User: What is the target, and where is its site?

Model: It is a bacterial RelE/ParE family toxin from a type II toxin-antitoxin system. The site spans an exposed strand and neighbouring helices, with hydrophobic residues bordered by charged ones.

User: The target sequence is: MNGWQLRFDKKAFRSLEKLSKPDRLRVRRFVDERLLSMDNPRALGKPLTGGLSGLWRYRIGNIRLVAQIRDDELIILVLKLGHRKEIYR

The starting minibinder is: MDKLDKIIEELKEIYKQAGENAIVERIGKNRLSILYKLTLRNFRVPDSYGKKILKALRKALEEIENPELYWFKDKKGNSGIVITSPEDAKKLQ

Predicted complex (target, then binder):
């Protein structure tokens, strides 16, 4: 393996399981075709502020993916995944 | 056959029934790898197989202590999934 990797823990994987199949496909396509194909994963996202400062948000259709980016390991750690209302509250 | 080996055999059977060309391997004690030679096909199978695959992956996450699941692309651009312990995760690079 080389380059960036997307990491899920058990909680994040449960969030992935709860998505509809079309939404899961959109997430995997975004990850494989865009996020993991770039030198700078931050370019596709926006930094969060306030209590979530230091984290990054990706918009994938109606799905939001919130992540911590670990440059030294080339890992994008998924912290939250789901519809906008479920992510921020 | 231990529980992880049973899960791997379950995954192999699900992919076979779905007509998918996936390579499912156990790598050491606490690592399972799935490599898809035709990129995103595992998420395009009928929903019934997709749910079975996700359920089997969840079982693997429960079997491995302190597991991490990675989505990755190899150097040839093939897509994959790895479930591994943190110690074995360092060997993925």
């Amino acid at each position: 393996m080389n380059g960036w990797q997307l990491r899920f823990d058990k909680k994040a994987f449960r969030s992935l399981e709860k998505l509809s199949k079309p939404d899961r496909l959109r997430v995997r396509r975004f990850v494989d075709e865009r996020l993991l194909s770039m030198d700078n994963p931050r370019a596709l996202g926006k930094p969060l502020t306030g209590g979530l400062s230091g984290l990054w948000r990706y918009r994938i259709g109606n799905i939001r993916l919130v992540a911590q980016i670990r440059d030294d390991e080339l890992i994008i750690l998924v912290l939250k995944l789901g519809h906008r209302k479920e992510i921020y509250r | 056959m231990d529980k992880l080996d049973k899960i791997i055999e379950e995954l192999k059977e699900i992919y076979k029934q779905a007509g998918e060309n996936a390579i499912v391997e156990r790598i050491g004690k606490n690592r399972l790898s799935i490599l898809y030679k035709l990129t995103l096909r595992n998420f395009r199978v009928p929903d019934s197989y997709g749910k079975k695959i996700l359920k089997a992956l969840r079982k693997a996450l429960e079997e491995i202590e302190n597991p991490e699941l990675y989505w990755f692309k190899d150097k040839k651009g093939n897509s994959g999934i790895v479930i591994t312990s943190p110690e074995d995760a360092k060997k993925l690079q």

Characterise the binding outcome of Phe43His + Leu54Met + Glu62Asp in the binder.

Model: All structures and outcomes here are computed, not measured.

Predicted binding improves, making this design the incumbent, the best so far and the base for further substitutions. Met54 keeps leucine's contacts with target Phe13, Glu17 and Arg24 and adds Leu16. On the same helix, Asp62 gains a salt bridge to target Lys10, while His43 gives up target Arg28. Binder Glu20 now pairs with that arginine, and binder Tyr36 hydrogen-bonds to target Asp32. No single substitution can take the credit.

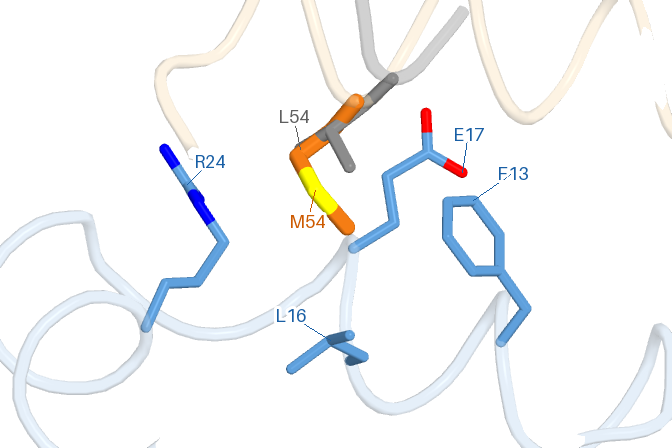
Leu54Met, with the old side chain gray, the new one orange, and target Phe13, Leu16, Glu17 and Arg24 blue. Only one of the repeated predictions is pictured each time, with dashes for its possible hydrogen bonds; only those that persist from model to model count as bonds in the text.

User: Which direction does binding move with His43Gln + Pro67Gly + Gly80Val?

Model: It stays about flat in the prediction, so the incumbent stands. Binder positions 43 and 80 make no lasting contact either way. Loop residue Pro67 rests against target Lys10 and glycine does not, suggesting that contact is dispensable.

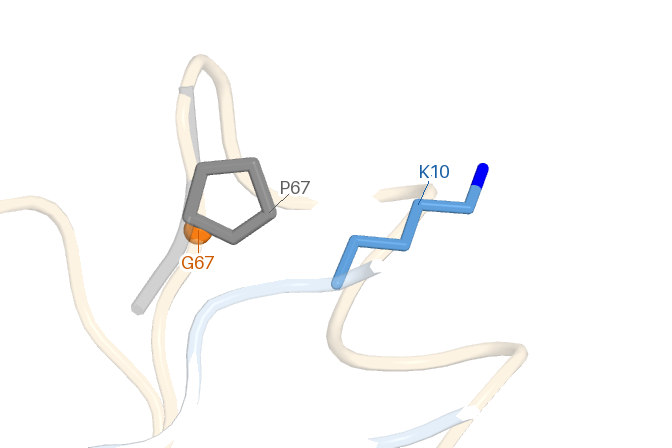
Pro67Gly beside target Lys10.

User: Can I order Gly50Ser + Pro67Gly + Phe72Gly without worrying about losing binding?

Model: Binding is predicted to hold steady, and the incumbent stays. Strand position 72 loosens against target Met1 and Gln5, and binder Asp62 loses its salt bridge. New hydrogen bonds, from Ser50 to target Arg24 and between the backbones of binder Lys73 and target Asn2, may compensate.

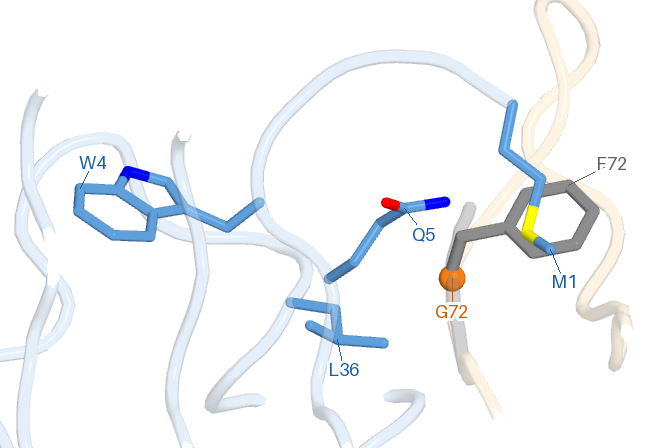
Phe72Gly with target Met1, Trp4, Gln5 and Leu36.

User: Characterise the outcome of Asp47His + Tyr70Lys + Lys73Arg.

Model: Modelled binding is essentially unchanged, so nothing carries forward. His47 forfeits a salt bridge to target Lys21, while Lys70 still lies against target Arg7. Arg73 keeps the hydrogen bond to target Asp32's backbone and adds one to target Ser37, perhaps offsetting the loss.

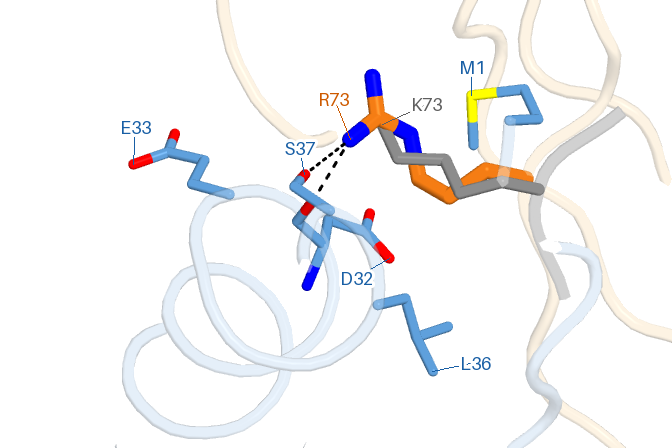
Lys73Arg near target Asp32, Leu36 and Ser37.

User: Which way does binding move with Tyr36Phe + Asp62Ser + Asp74Glu?

Model: Downward, by prediction. Strand residue Phe36 lacks the hydroxyl to bond with target Asp32, Ser62 cannot form a salt bridge with target Lys10, and position 74 leaves target Met1. Any of these could contribute.

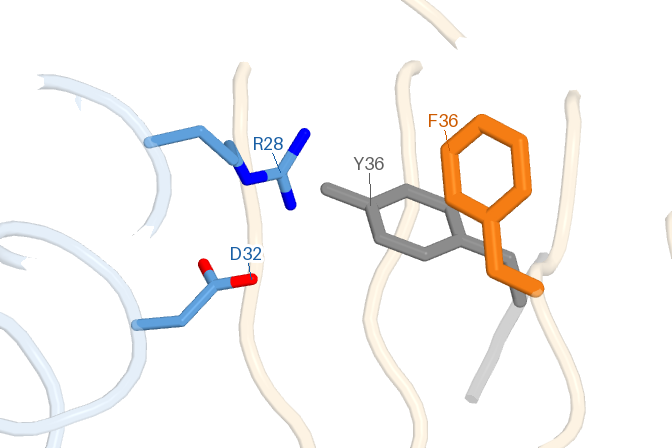
Tyr36Phe with target Arg28 and Asp32.

User: Can I safely order Leu38Arg + Leu40Phe + Trp71Thr?

Model: No, predicted binding drops sharply. Binder Trp71 nestles among target Leu6, Phe8, Arg28, Val31, Asp32 and Leu36, whereas threonine keeps only the backbone bond to Leu6. Loop position 38 also loses target Arg28, Asp32 and Glu33, and position 40 stays out of contact. Lost packing is the likely cause.

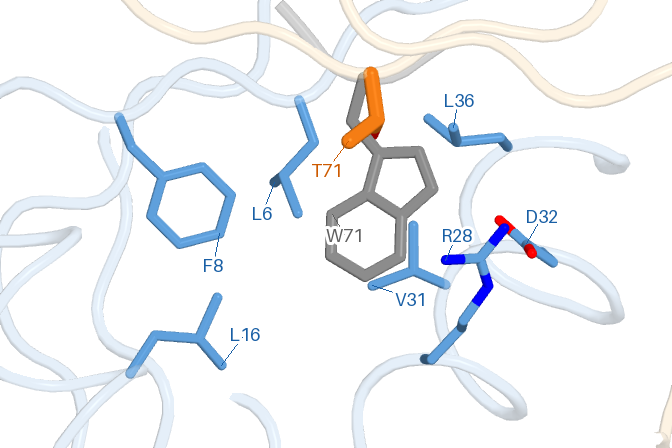
Trp71Thr among target Leu6, Phe8, Val31 and Leu36.

User: Characterise the outcome of Asp47Asn + Tyr49Gln + Arg58Tyr.

Model: Predicted binding is impaired. The binder helix loses two salt bridges, Asp47 to target Lys21 and Arg58 to target Glu17, and Tyr49's glancing contact with target Arg28. Tyr58 lies against target Lys10, Phe13 and Arg14, apparently without making up the difference.

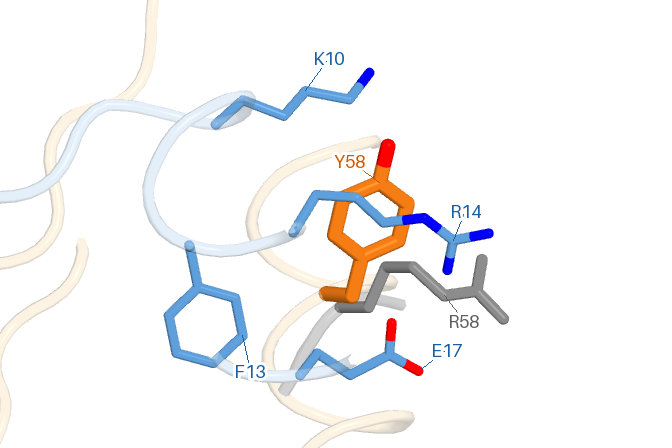
Arg58Tyr with target Lys10, Phe13, Arg14 and Glu17.

User: Where does binding go with Glu20Ile + Asp47Phe + Arg58His?

Model: Steeply downward in the prediction. Salt bridges to target Arg28, Lys21 and Glu17 all disappear. Phe47 meets target Leu25, and His58 hydrogen-bonds to target Arg14 and Glu17, but these seem poor replacements on such a charged surface.

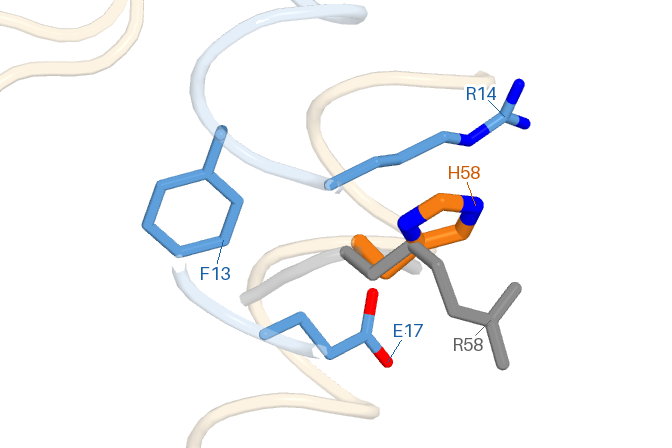
Arg58His beside target Phe13, Arg14 and Glu17.

User: Can I order Tyr49Trp + Trp71Val + Gln93Trp without losing binding?

Model: Yes, binding is expected to hold, though the incumbent remains. Val71 keeps the backbone bond but, of tryptophan's packing partners, only target Phe8 and Leu36. Trp49 spreads across target Leu16, Arg24, Val27 and Arg28, and Trp93 adds target Gln5. The new rings may make up for the one removed.

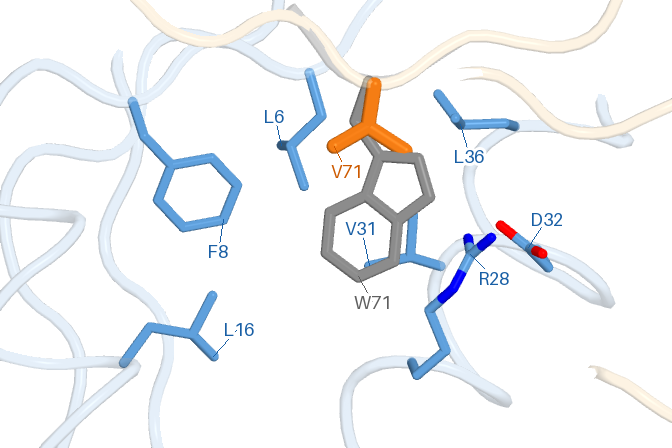
Trp71Val among target Leu6, Phe8, Val31 and Leu36.

User: Characterise the outcome of Pro46Glu + Arg58Asp + Leu92His.

Model: Computed binding is greatly impaired, and the binder shifts position. Asp58 pairs with target Arg14 but puts a negative charge near target Glu17, arginine's former partner. His92 loses a backbone bond to target Met1, and position 46 remains out of contact. Repulsion may contribute, though the shift blurs the cause.

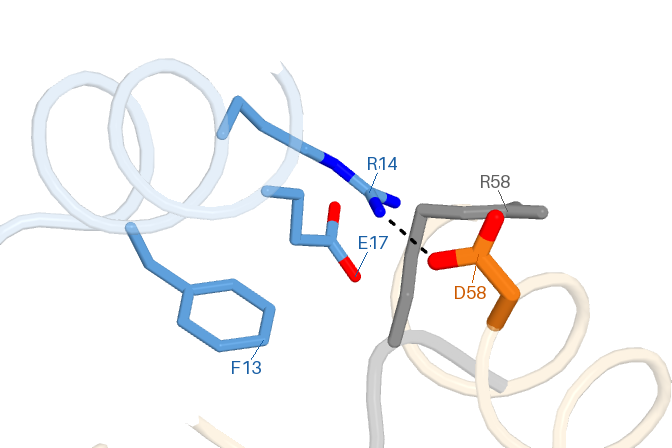
Arg58Asp with target Phe13, Arg14 and Glu17.

User: Which direction does binding move with Pro46Ala + Pro67Ala + Glu68Ile?

Model: Predicted binding stays roughly level, leaving the incumbent in place. Ala46 makes no lasting contact, and Ala67 only grazes target Asp9 and Lys10. Ile68 still leans on target Arg7 without glutamate's salt bridge, suggesting that this pairing matters little.

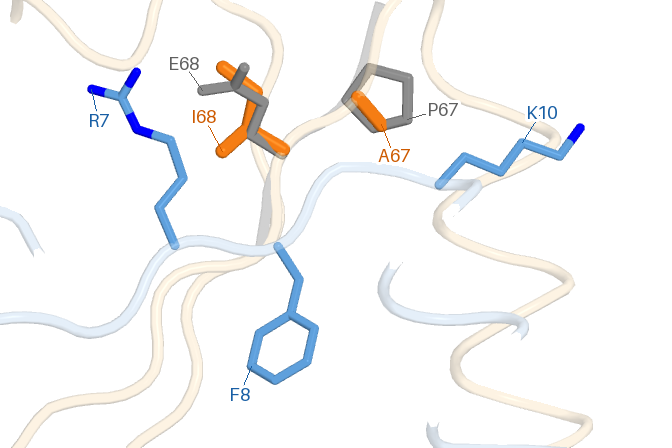
Glu68Ile + Pro67Ala near target Arg7, Phe8 and Lys10.

User: Is Lys73Glu + Asp74Ala + Gln93Met safe to order?

Model: No, a large drop in binding is predicted. Glu73 still touches target Leu36 but cannot donate lysine's hydrogen bond to target Asp32's backbone, and its charge may suit that acidic neighbourhood poorly. Binder positions 74 and 93 also lose target Met1.

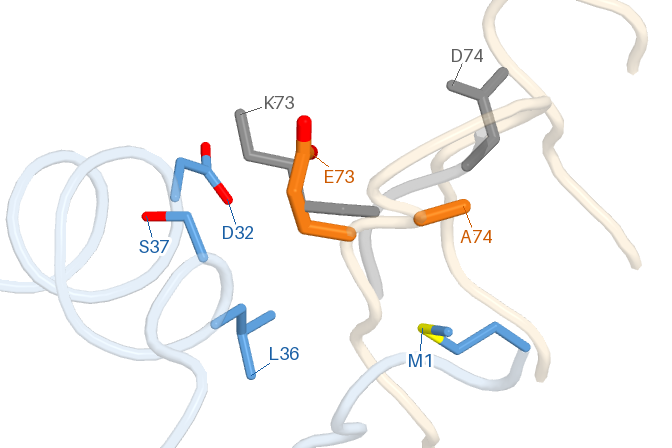
Lys73Glu + Asp74Ala with target Met1, Asp32, Leu36 and Ser37.

User: Characterise the outcome of Leu61Ala + Glu68Gln + Phe72Tyr.

Model: Modelled binding is impaired. Binder Leu61 covers target Lys10 and Phe13, whereas alanine scarcely reaches Phe13. Gln68 drops the salt bridge to target Arg7, and Tyr72 leaves target Met1. Earlier designs tolerate changes at 68 and 72, so suspicion falls on the shortened leucine.

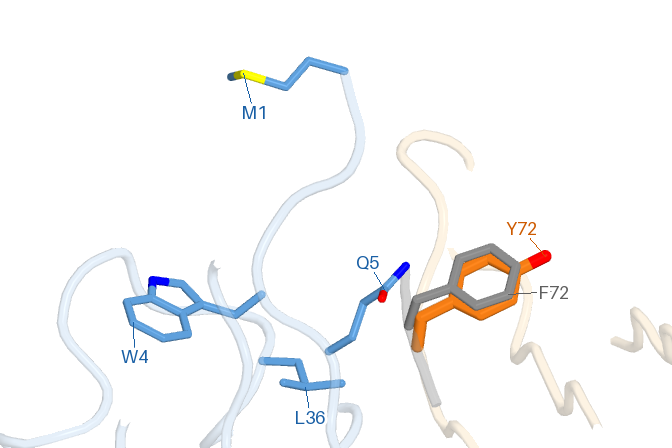
Phe72Tyr beside target Met1, Trp4, Gln5 and Leu36.

User: Which way does binding move with His43Gln + Pro46Ala + Glu68Ala?

Model: Upward in the prediction, and this design becomes the incumbent. Gln43 now meets target Arg29, Ala46 brushes target Arg28, and binder Asp47 gains target Leu25. Ala68 touches target Arg7 without a salt bridge. Gln43 and Ala46 each appear in earlier neutral designs, and these modest contacts do not clearly explain the gain.

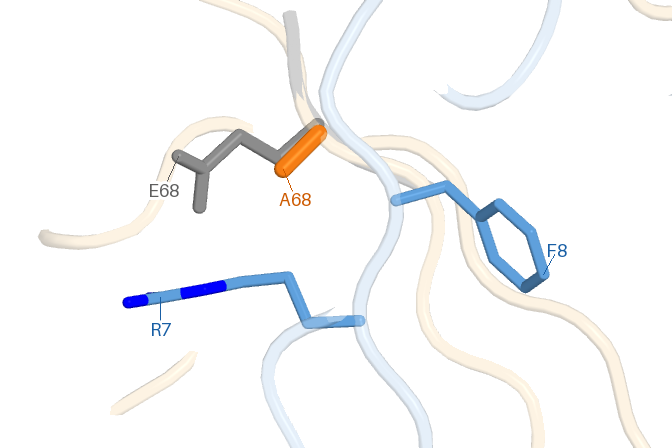
Glu68Ala with target Arg7 and Phe8.

User: Can I order Gly50Ser + Lys73Arg + Asp74Asn without losing binding?

Model: Yes, predicted binding roughly matches the new incumbent, which stays. Ser50 adds a hydrogen bond to target Arg24. Arg73 keeps the bond to target Asp32's backbone but loses packing there and on target Leu36. Position 74 has no lasting contact before or after.

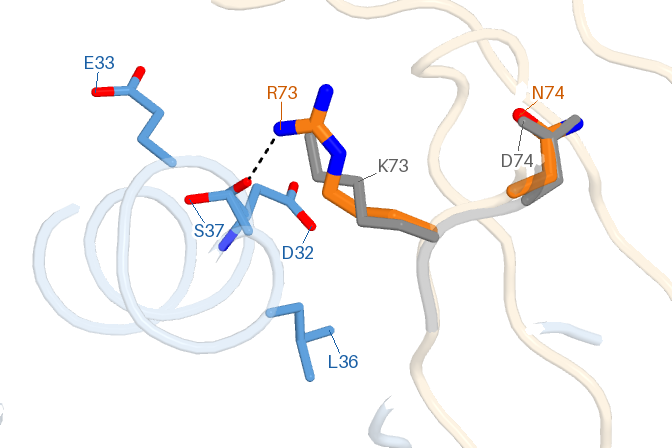
Lys73Arg + Asp74Asn near target Asp32, Glu33, Leu36 and Ser37.

User: Characterise the outcome of Glu20Met + Asp47Asn + Tyr70Lys.

Model: Predicted binding is impaired. Met20 loses the loop's salt bridge to target Arg28, and Lys70 keeps target Arg7 but loses Ile75. Asn47 stays near target Lys21 and Leu25. The Arg28 bridge also vanishes in some neutral designs, so its loss is probably not the whole explanation.

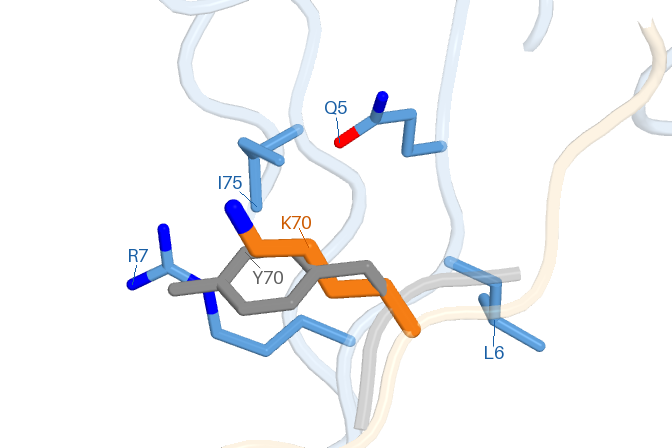
Tyr70Lys with target Gln5, Leu6, Arg7 and Ile75.

User: Which design is best overall?

Model: The incumbent, carrying Phe43Gln + Pro46Ala + Leu54Met + Glu62Asp + Glu68Ala, is predicted to bind better than the start, with a confidently modelled interface. Its sequence is: MDKLDKIIEELKEIYKQAGENAIVERIGKNRLSILYKLTLRNQRVADSYGKKIMKALRKALDEIENPALYWFKDKKGNSGIVITSPEDAKKLQ

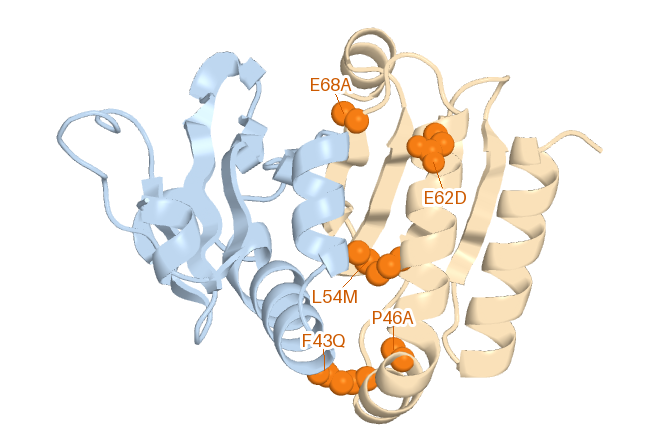
The final complex, with the target pale blue, the binder pale orange and the substituted side chains as orange spheres.

User: What does this target want from a binder?

Model: The predictions favor a binder strand whose Leu69 and Trp71 pair with the backbone of target Phe8 and Leu6. Position 71 suits a large aromatic side chain, and 73 a positive hydrogen-bond donor, lysine or arginine. Alongside, they favor a helix with hydrophobic residues at 54, 57 and 61 covering target Phe13.

Around that core, they favor complementary polar partners: binder Arg58 for target Glu17, Asp62 for target Lys10, Glu20 for target Arg28, Asp47 near target Lys21, and Tyr36 for target Asp32. Binder positions 50, 67 and 68 appear more forgiving.

Because the substitutions come in groups, these preferences are inferences. The predictions argue against acidic residues at 58 or 73, removing several salt bridges together, and shrinking Leu61 or Trp71 without replacing the lost packing.